Client: How does a nanobody grip a helical surface where small hydrophobic patches lie among charges of both signs? My target is the terminase small subunit.

Target sequence: MNRVKMLEVSKVRLDVYRELTRTWGEKAIELEKALDVAINTRLGTYTTMLLSDELAKCRSHYVDFLGKRDSLTKHIAELESDVPAKPTGSDHIESLKNAIHPNELEEEIKGE

Starting nanobody: QVQLQESGGGLVQAGGSLRLSCAKSGRSYFLDPMGWFRQAPGKEREFVAAIIPVIDSTNYADSVKGRFTILRDKGMNTAYLQMNSLEPEDTAVYYCAAGRGSYLRLEDVEFWGQGTQVTVSS

A model of the two together, with the target as the first chain:
């Protein structure tokens, strides 16, 4: 696969990551609203725990695709030009992962 | 098109507090990072604080950690900057910022507010 085709494929993949990032982000917002309603109407511990767990999973997917989107954006920029590397968003993404529920909780998170 | 409307600046004595607000309008950009930069006379615009609303992830400049808190509303349309223990060195024009990407660096800012003056008297 030559560089022109590699760039074309990468741009299509970036569009997919953008859409997945948006979709998981919107779902997380909807779950946060549902959790707030469940707490305010006193639906019980089981319901609030289930919603909280689903919210954490959605946020984890959001962070995962956000990271892929950011990394691929930088990769495309490198393919289009010979620009020296700047401080990356990878350190920031790692900080974000530490700010949400840890993935080491036995729950598996599948992207896409 | 995203539009940012700031409010809450003013004059306050050292040790005092202010709360800045930034209302964001427009479609779909409420998922991206929002935050605040500031610019003192004769200095470059510098990062203050940012939030990624979807996960409530916050980040602060070292000079404001422990004194400033960035918050968002549940509607994801408004960010707030609670500024406590204000010092004369905090005197600046404060700009609300919104950007694309995974964090809010100066080069990643797409939209700026008009700025609001914060003056801390000694």
């Amino acid at each position: 696969m030559n560089r022109v085709k590699m760039l074309e494929v990468s741009k299509v993949r970036l569009d997919v990551y953008r859409e997945l990032t948006r979709t998981w982000g919107e779902k997380a917002i909807e779950l946060e609203k549902a959790l707030d309603v469940a707490i305010n109407t006193r639906l019980g511990t089981y319901t609030t725990m289930l919603l909280s767990d689903e919210l954490a999973k959605c946020r984890s997917h959001y962070v995962d695709f956000l990271g892929k989107r950011d990394s691929l954006t930088k990769h495309i920029a490198e393919l289009e030009s010979d620009v020296p590397a700047k401080p990356t968003g990878s350190d920031h993404i790692e900080s974000l992962k530490n700010a949400i529920h840890p993935n080491e909780l036995e729950e598996e998170i599948k992207g896409e | 098109q995203v539009q940012l409307q700031e409010s809450g600046g003013g004059l306050v004595q050292a040790g005092g507090s202010l709360r800045l607000s930034c209302a964001k309008s427009g479609r779909s950009y409420f998922l991206d990072p929002m935050g605040w930069f500031r610019q003192a006379p004769g200095k470059e615009r510098e990062f203050v604080a940012a939030i990624i609303p979807v996960i409530d992830s916050t980040n602060y400049a070292d000079s404001v950690k422990g004194r400033f808190t960035i918050l968002r509303d549940k509607g994801m349309n408004t960010a707030y900057l609670q500024m406590n223990s204000l010092e004369p060195e905090d005197t600046a024009v404060y700009y609300c910022a919104a950007g694309r990407g995974s964090y809010l660096r100066l080069e990643d800012v797409e939209f700026w507010g008009q700025g609001t003056q914060v003056t801390v008297s000694s």

Consultant: It has to match shape and charge together. At the start, the binder's CDR1 and CDR2 loops gather around target Y62, while its framework residues R72 and K74 form salt bridges with target E32 and D36. Numbering is sequential along each chain. All structures and outcomes here are computed, not measured.

Client: Binder L31 rests on target R22, G25 and I29, with a backbone hydrogen bond to Y62, while R100 in CDR3 has no steady partner. Does binding rise after L31->Y/R100->E?

Consultant: Yes, predicted binding rises, and both substitutions carry forward. Y31 keeps those contacts and adds target E26. E100 forms a salt bridge with target R18 and lies against R69. An acid probably suits these arginines, though this variant cannot divide the credit.

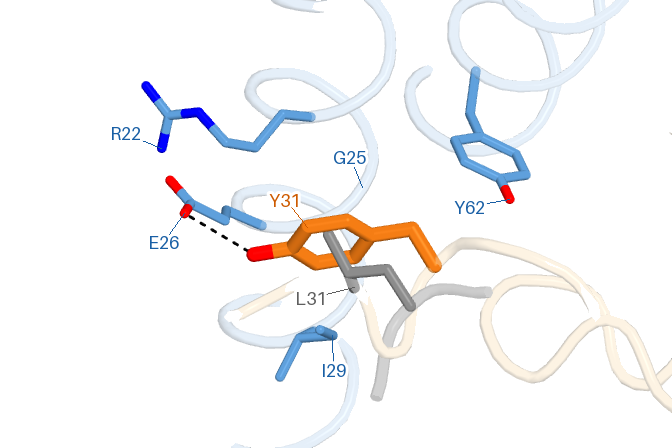
L31->Y with target R22, G25, E26, I29 and Y62, showing the old side chain in gray, the new in orange and the target in blue. These views use one predicted model apiece and draw its polar contacts as dashes; the description keeps to bonds found in a majority of the models.

Client: Following S28->G/E100->G, how does the binder compare with the best design so far? S28 in CDR1 makes no lasting contact, and E100 meets those arginines.

Consultant: It is predicted to bind worse, so neither stays. Neither glycine engages the target, although binder V54 gains target I29. The lost salt bridge is the likely cost, but extra loop flexibility may contribute.

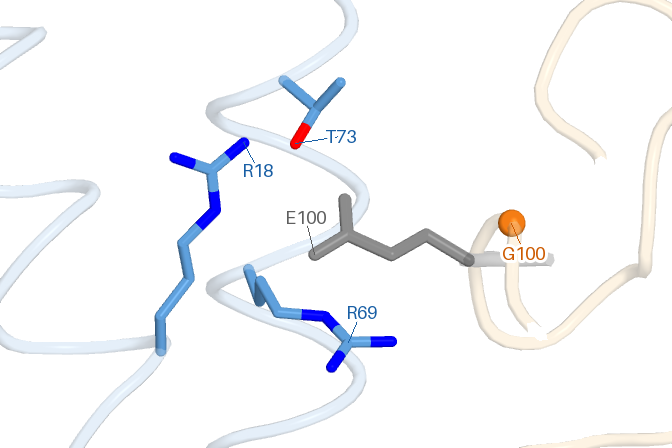
E100->G with target R18, R69 and T73.

Client: In CDR2, I55 sits against target R59, Y62 and V63. Would I55->Y outcompete the best design so far?

Consultant: No, it is expected to lose by a wide margin. The binder adopts a different pose, with Y55 touching target R22 and hydrogen bonding to E26. The ring is probably too bulky for the original spot.

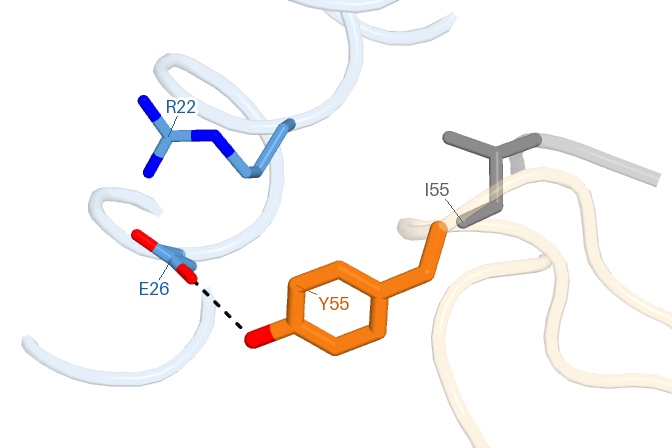
I55->Y with target R22 and E26, the old binder laid onto the new pose.

Client: S102 in CDR3 hydrogen bonds to target D70. Suppose S102->Q were present. Would this be a poorer binder?

Consultant: No, a better one by prediction, and it becomes the best design so far. Q102 still hydrogen bonds to target D70 and now packs against it and L66. Binder P33 and I52 also reach L66. The longer side chain plausibly adds packing while remaining a polar partner.

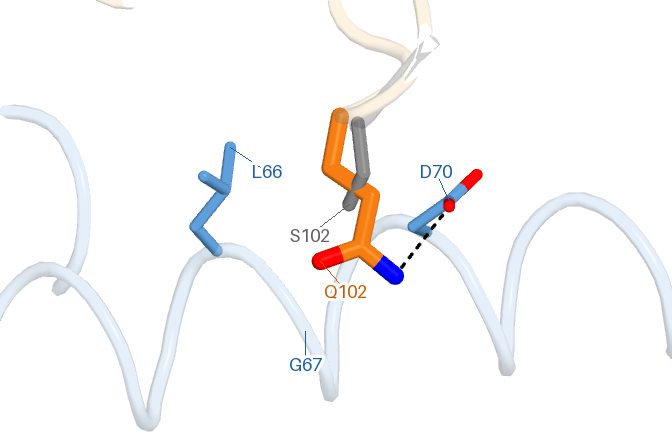
S102->Q with target L66, G67 and D70.

Client: Next door, binder G101 only grazes target D70. Does binding rise after G101->Y?

Consultant: No, predicted binding falls sharply. Y101 reaches target D70, T73 and K74, but binder P33, E100 and Q102 lose packing against L66, R18 and D70, respectively. Glycine may allow a loop shape that seats its neighbors.

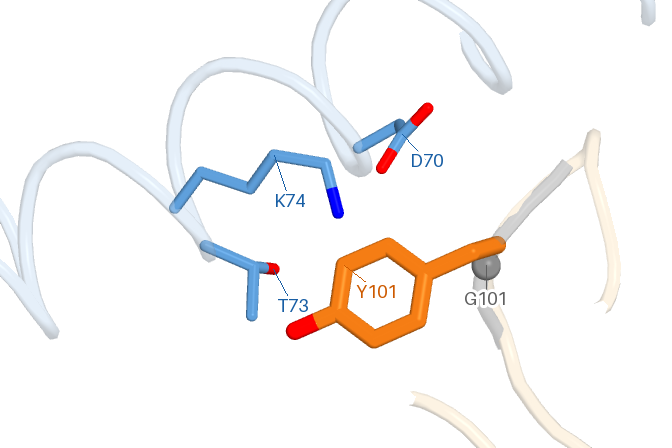
G101->Y with target D70, T73 and K74.

Client: Binder I55 currently touches target R59 and V63. How does I55->V compare with the best design so far?

Consultant: It is modelled to bind comparably, so I55 stays. Valine touches the same residues, suggesting that a smaller branched hydrophobic side chain is enough.

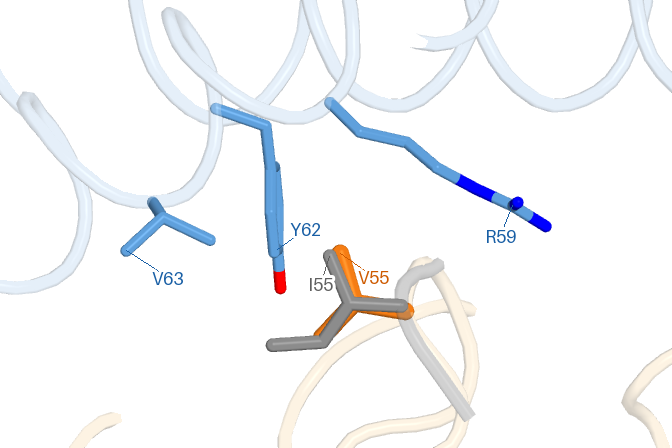
I55->V with target R59, Y62 and V63.

Client: R105 in CDR3 lies near another positive charge, target K74. Would R105->P outcompete the best design so far?

Consultant: No, it is predicted to lose heavily. P105 has no steady contact, the pose shifts, and binder E100 loses its backbone hydrogen bond to target R69. Proline's constrained backbone may distort the loop, outweighing any relief from repulsion.

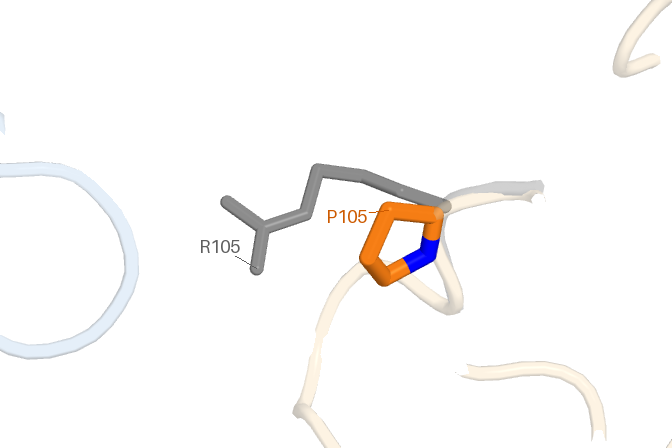
R105->P, the old binder laid onto the new pose, with no target residue close enough to draw.

Client: Binder E100 pairs with target R18 and contacts R69. Would E100->R, restoring the starting residue, make a poorer binder?

Consultant: Yes, a far poorer one in the prediction. R100 finds no stable partner, the pose shifts, and binder D108 loses its salt bridge to target K74. This isolates position 100 and suggests that the target's arginines favor a negative charge there.

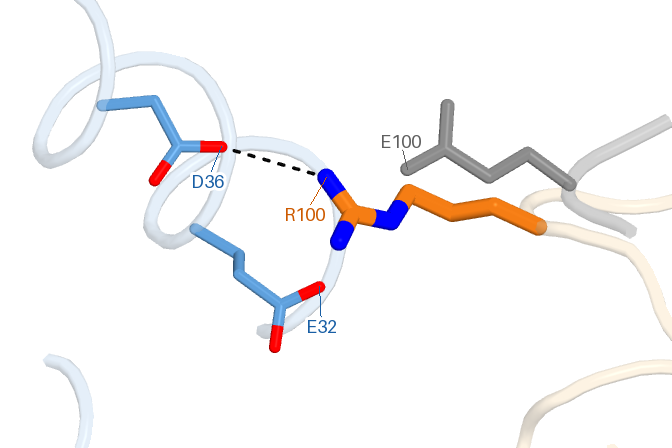
E100->R with target E32 and D36, the old binder laid onto the new pose.

Client: P33 in CDR1 leans on target L66. D108 in CDR3 pairs with target K74 but lies near the similarly charged D70. Does binding rise after P33->R/D108->N?

Consultant: No, computed binding falls. Neither new residue holds a contact, and in the shifted pose binder F30 meets target R22, G25 and E26. Losing either the hydrophobic contact or the salt bridge could be responsible.

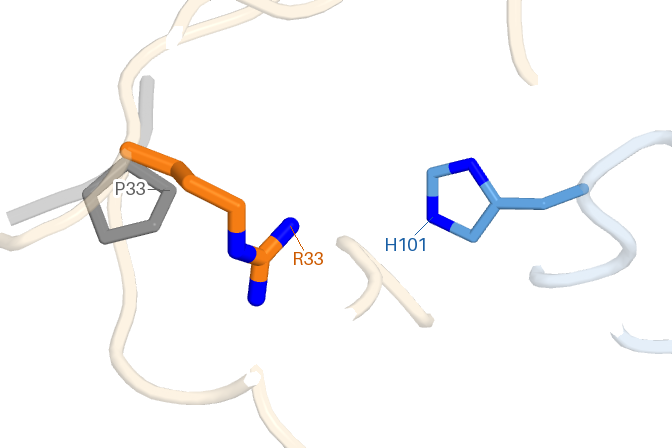
P33->R with target H101, the old binder laid onto the new pose.

Client: How does D108->Y alone, replacing that partner of target K74, compare with the best design so far?

Consultant: Its predicted binding is much worse. Y108 settles against target T73, but the salt bridge disappears, the pose moves, and binder P33 and I52 leave target L66. The charge pair seems more valuable than the ring's packing.

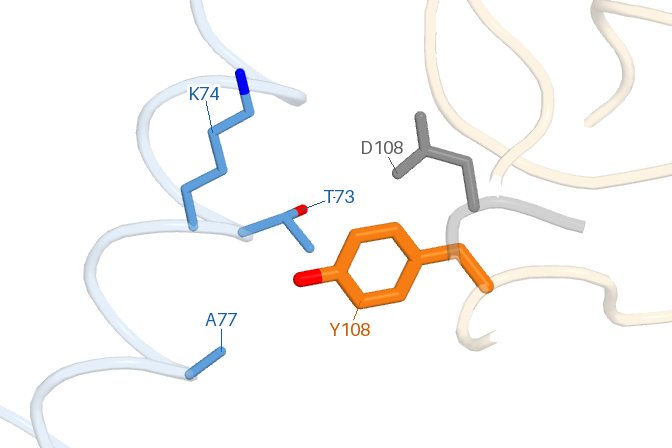
D108->Y with target T73, K74 and A77.

Client: Would P33->K/E100->D outcompete the best design so far? Binder P33 touches target L66, and E100 engages target R18 and R69.

Consultant: No, it is expected to lose. The pose shifts, K33 sits near the positive target R69, and D100 only brushes R69, with no bridge to R18. Aspartate may be too short and lysine may be repelled, but their effects cannot be separated here.

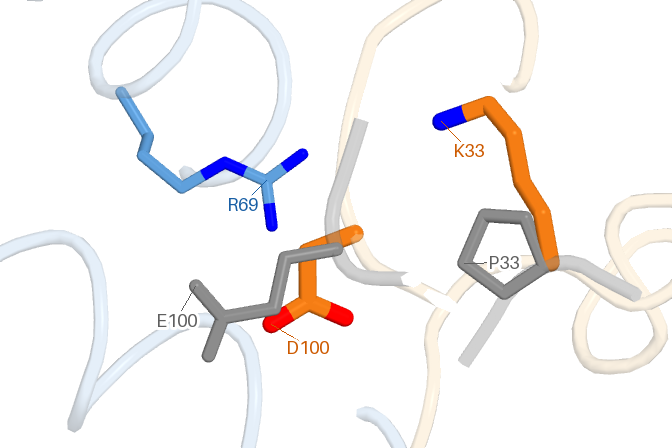
P33->K/E100->D with target R69, the old binder laid onto the new pose.

Client: V54 in CDR2 nestles against target G25 and Y62, with a backbone hydrogen bond to R59. Would V54->F make a poorer binder?

Consultant: Yes, a much poorer one is predicted. No reliable pose emerges, so there are no new contacts to interpret. The space beside target G25 may be too tight for phenylalanine.

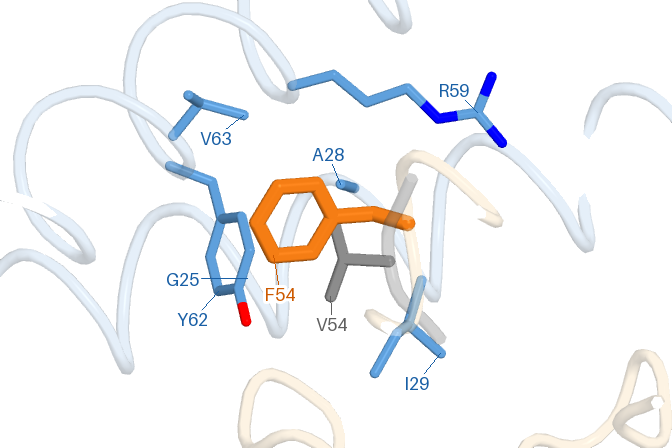
V54->F laid onto the earlier design's pose, with target G25, A28, I29, R59, Y62 and V63.

Client: Does binding rise after V54->E, at that same contact with target G25 and Y62?

Consultant: No, predicted binding drops steeply, again without a trustworthy pose. Although target R59 is nearby, burying a charge in this snug, largely nonpolar spot is probably costly.

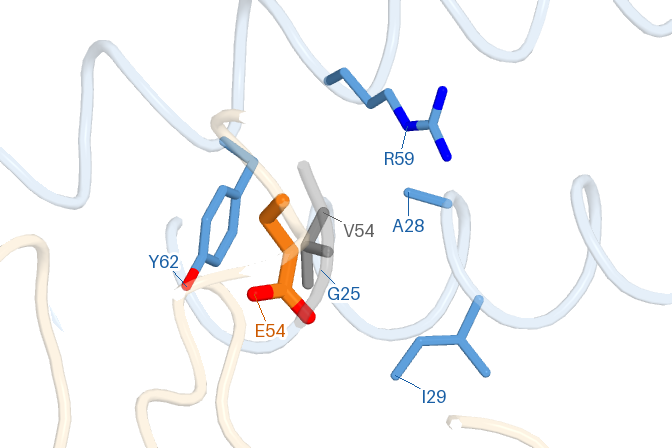
V54->E laid onto the earlier design's pose, with target G25, A28, I29, R59 and Y62.

Client: D32 in CDR1 forms a salt bridge with target R69. Following D32->I, how does the binder compare with the best design so far?

Consultant: It is modelled to bind worse. I32 makes no persistent contact, and binder P33, I52 and E100 lose some packing, though F30 and V54 gain some. The salt bridge likely helps position CDR1.

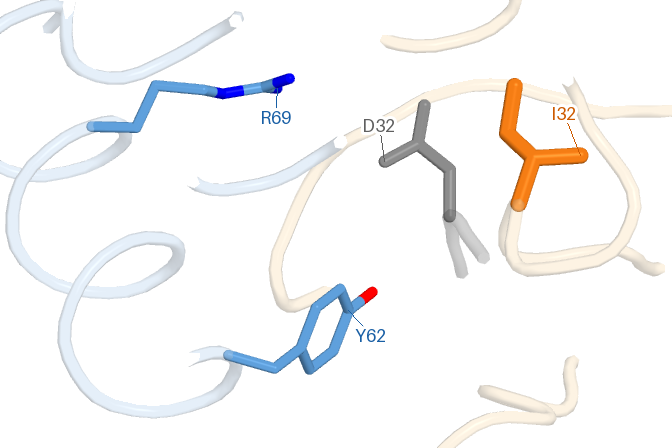
D32->I with target Y62 and R69.

Client: Binder I55 contacts target R59 and V63, while binder Q102 contacts target L66 and D70. Would I55->P/Q102->Y outcompete the best design so far?

Consultant: No, it is predicted to fall far behind, and its placement is too uncertain for contacts to explain why. Proline could distort CDR2, tyrosine could crowd the target helix, or both.

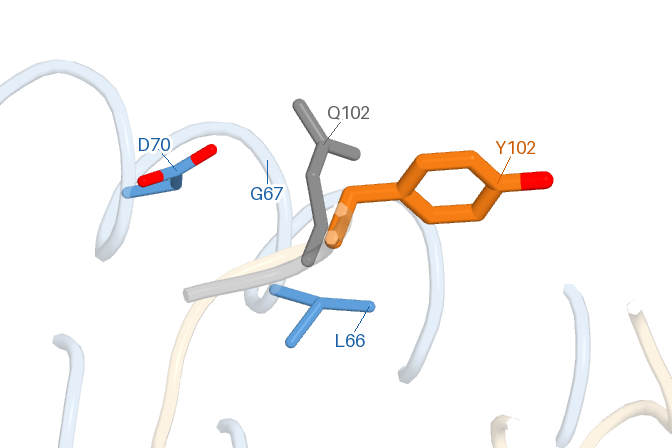
Q102->Y laid onto the earlier design's pose, with target L66, G67 and D70.

Client: Suppose I55->F/R105->Q were present, changing the binder residues beside target R59 and V63 and near target K74. Would this be a poorer binder?

Consultant: Yes, far poorer by prediction, with no dependable pose. A ring at position 55 is suspect given the tyrosine result, but losing R105 may also matter.

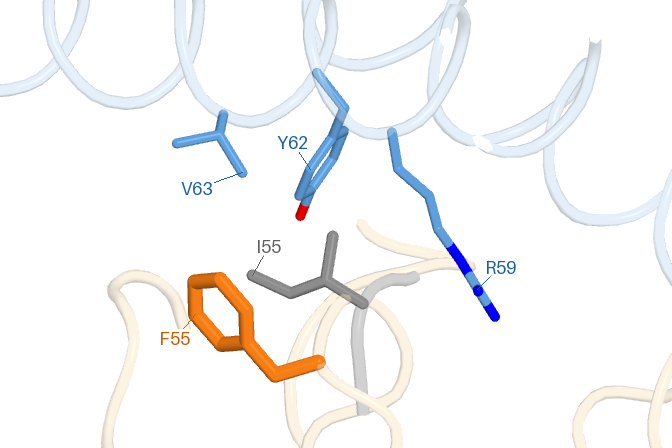
I55->F with target R59, Y62 and V63.

Client: Which design is best overall?

Consultant: The one carrying L31->Y/R100->E/S102->Q. It is predicted to bind far better than the start, and its interface is modelled with confidence.

Final sequence: QVQLQESGGGLVQAGGSLRLSCAKSGRSYFYDPMGWFRQAPGKEREFVAAIIPVIDSTNYADSVKGRFTILRDKGMNTAYLQMNSLEPEDTAVYYCAAGEGQYLRLEDVEFWGQGTQVTVSS

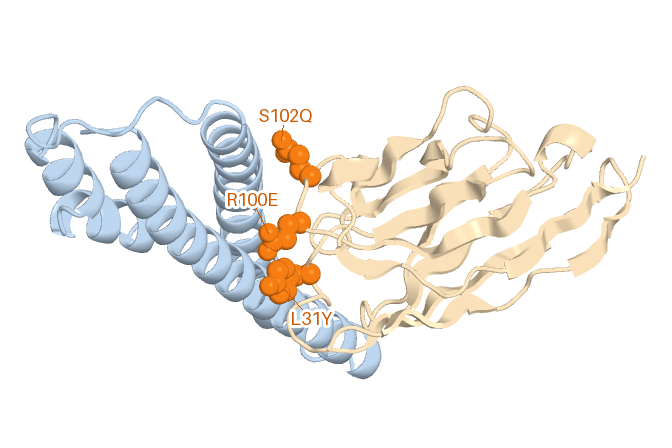
The whole final complex, with the target in pale blue, the binder in pale orange and the side chains of L31->Y/R100->E/S102->Q as orange spheres.

Client: What does this target want from a binder?

Consultant: The predictions favor compact hydrophobic side chains at the center. Binder V54 fits against target G25 and Y62, isoleucine or valine at 55 covers target R59 and V63, and binder P33 and I52 meet target L66. Binder Y31 lies over target E26 and I29, though its own benefit is never isolated.

Around that center, they favor polar side chains with suitable charge and reach. Binder E100 serves target R18 and R69, and binder Q102 combines packing with a hydrogen bond to target D70. The binder's acids at 32 and 108 pair with target R69 and K74, while its framework R72 and K74 keep their bridges to target E32 and D36.

They disfavor aromatic rings at binder positions 54, 55, 101 and 108, an acid at 54, proline at 105, and removing the acids that face the target's positive charges. A new contact, or relief from an apparent repulsion, is not expected to help when it unseats the surrounding loops.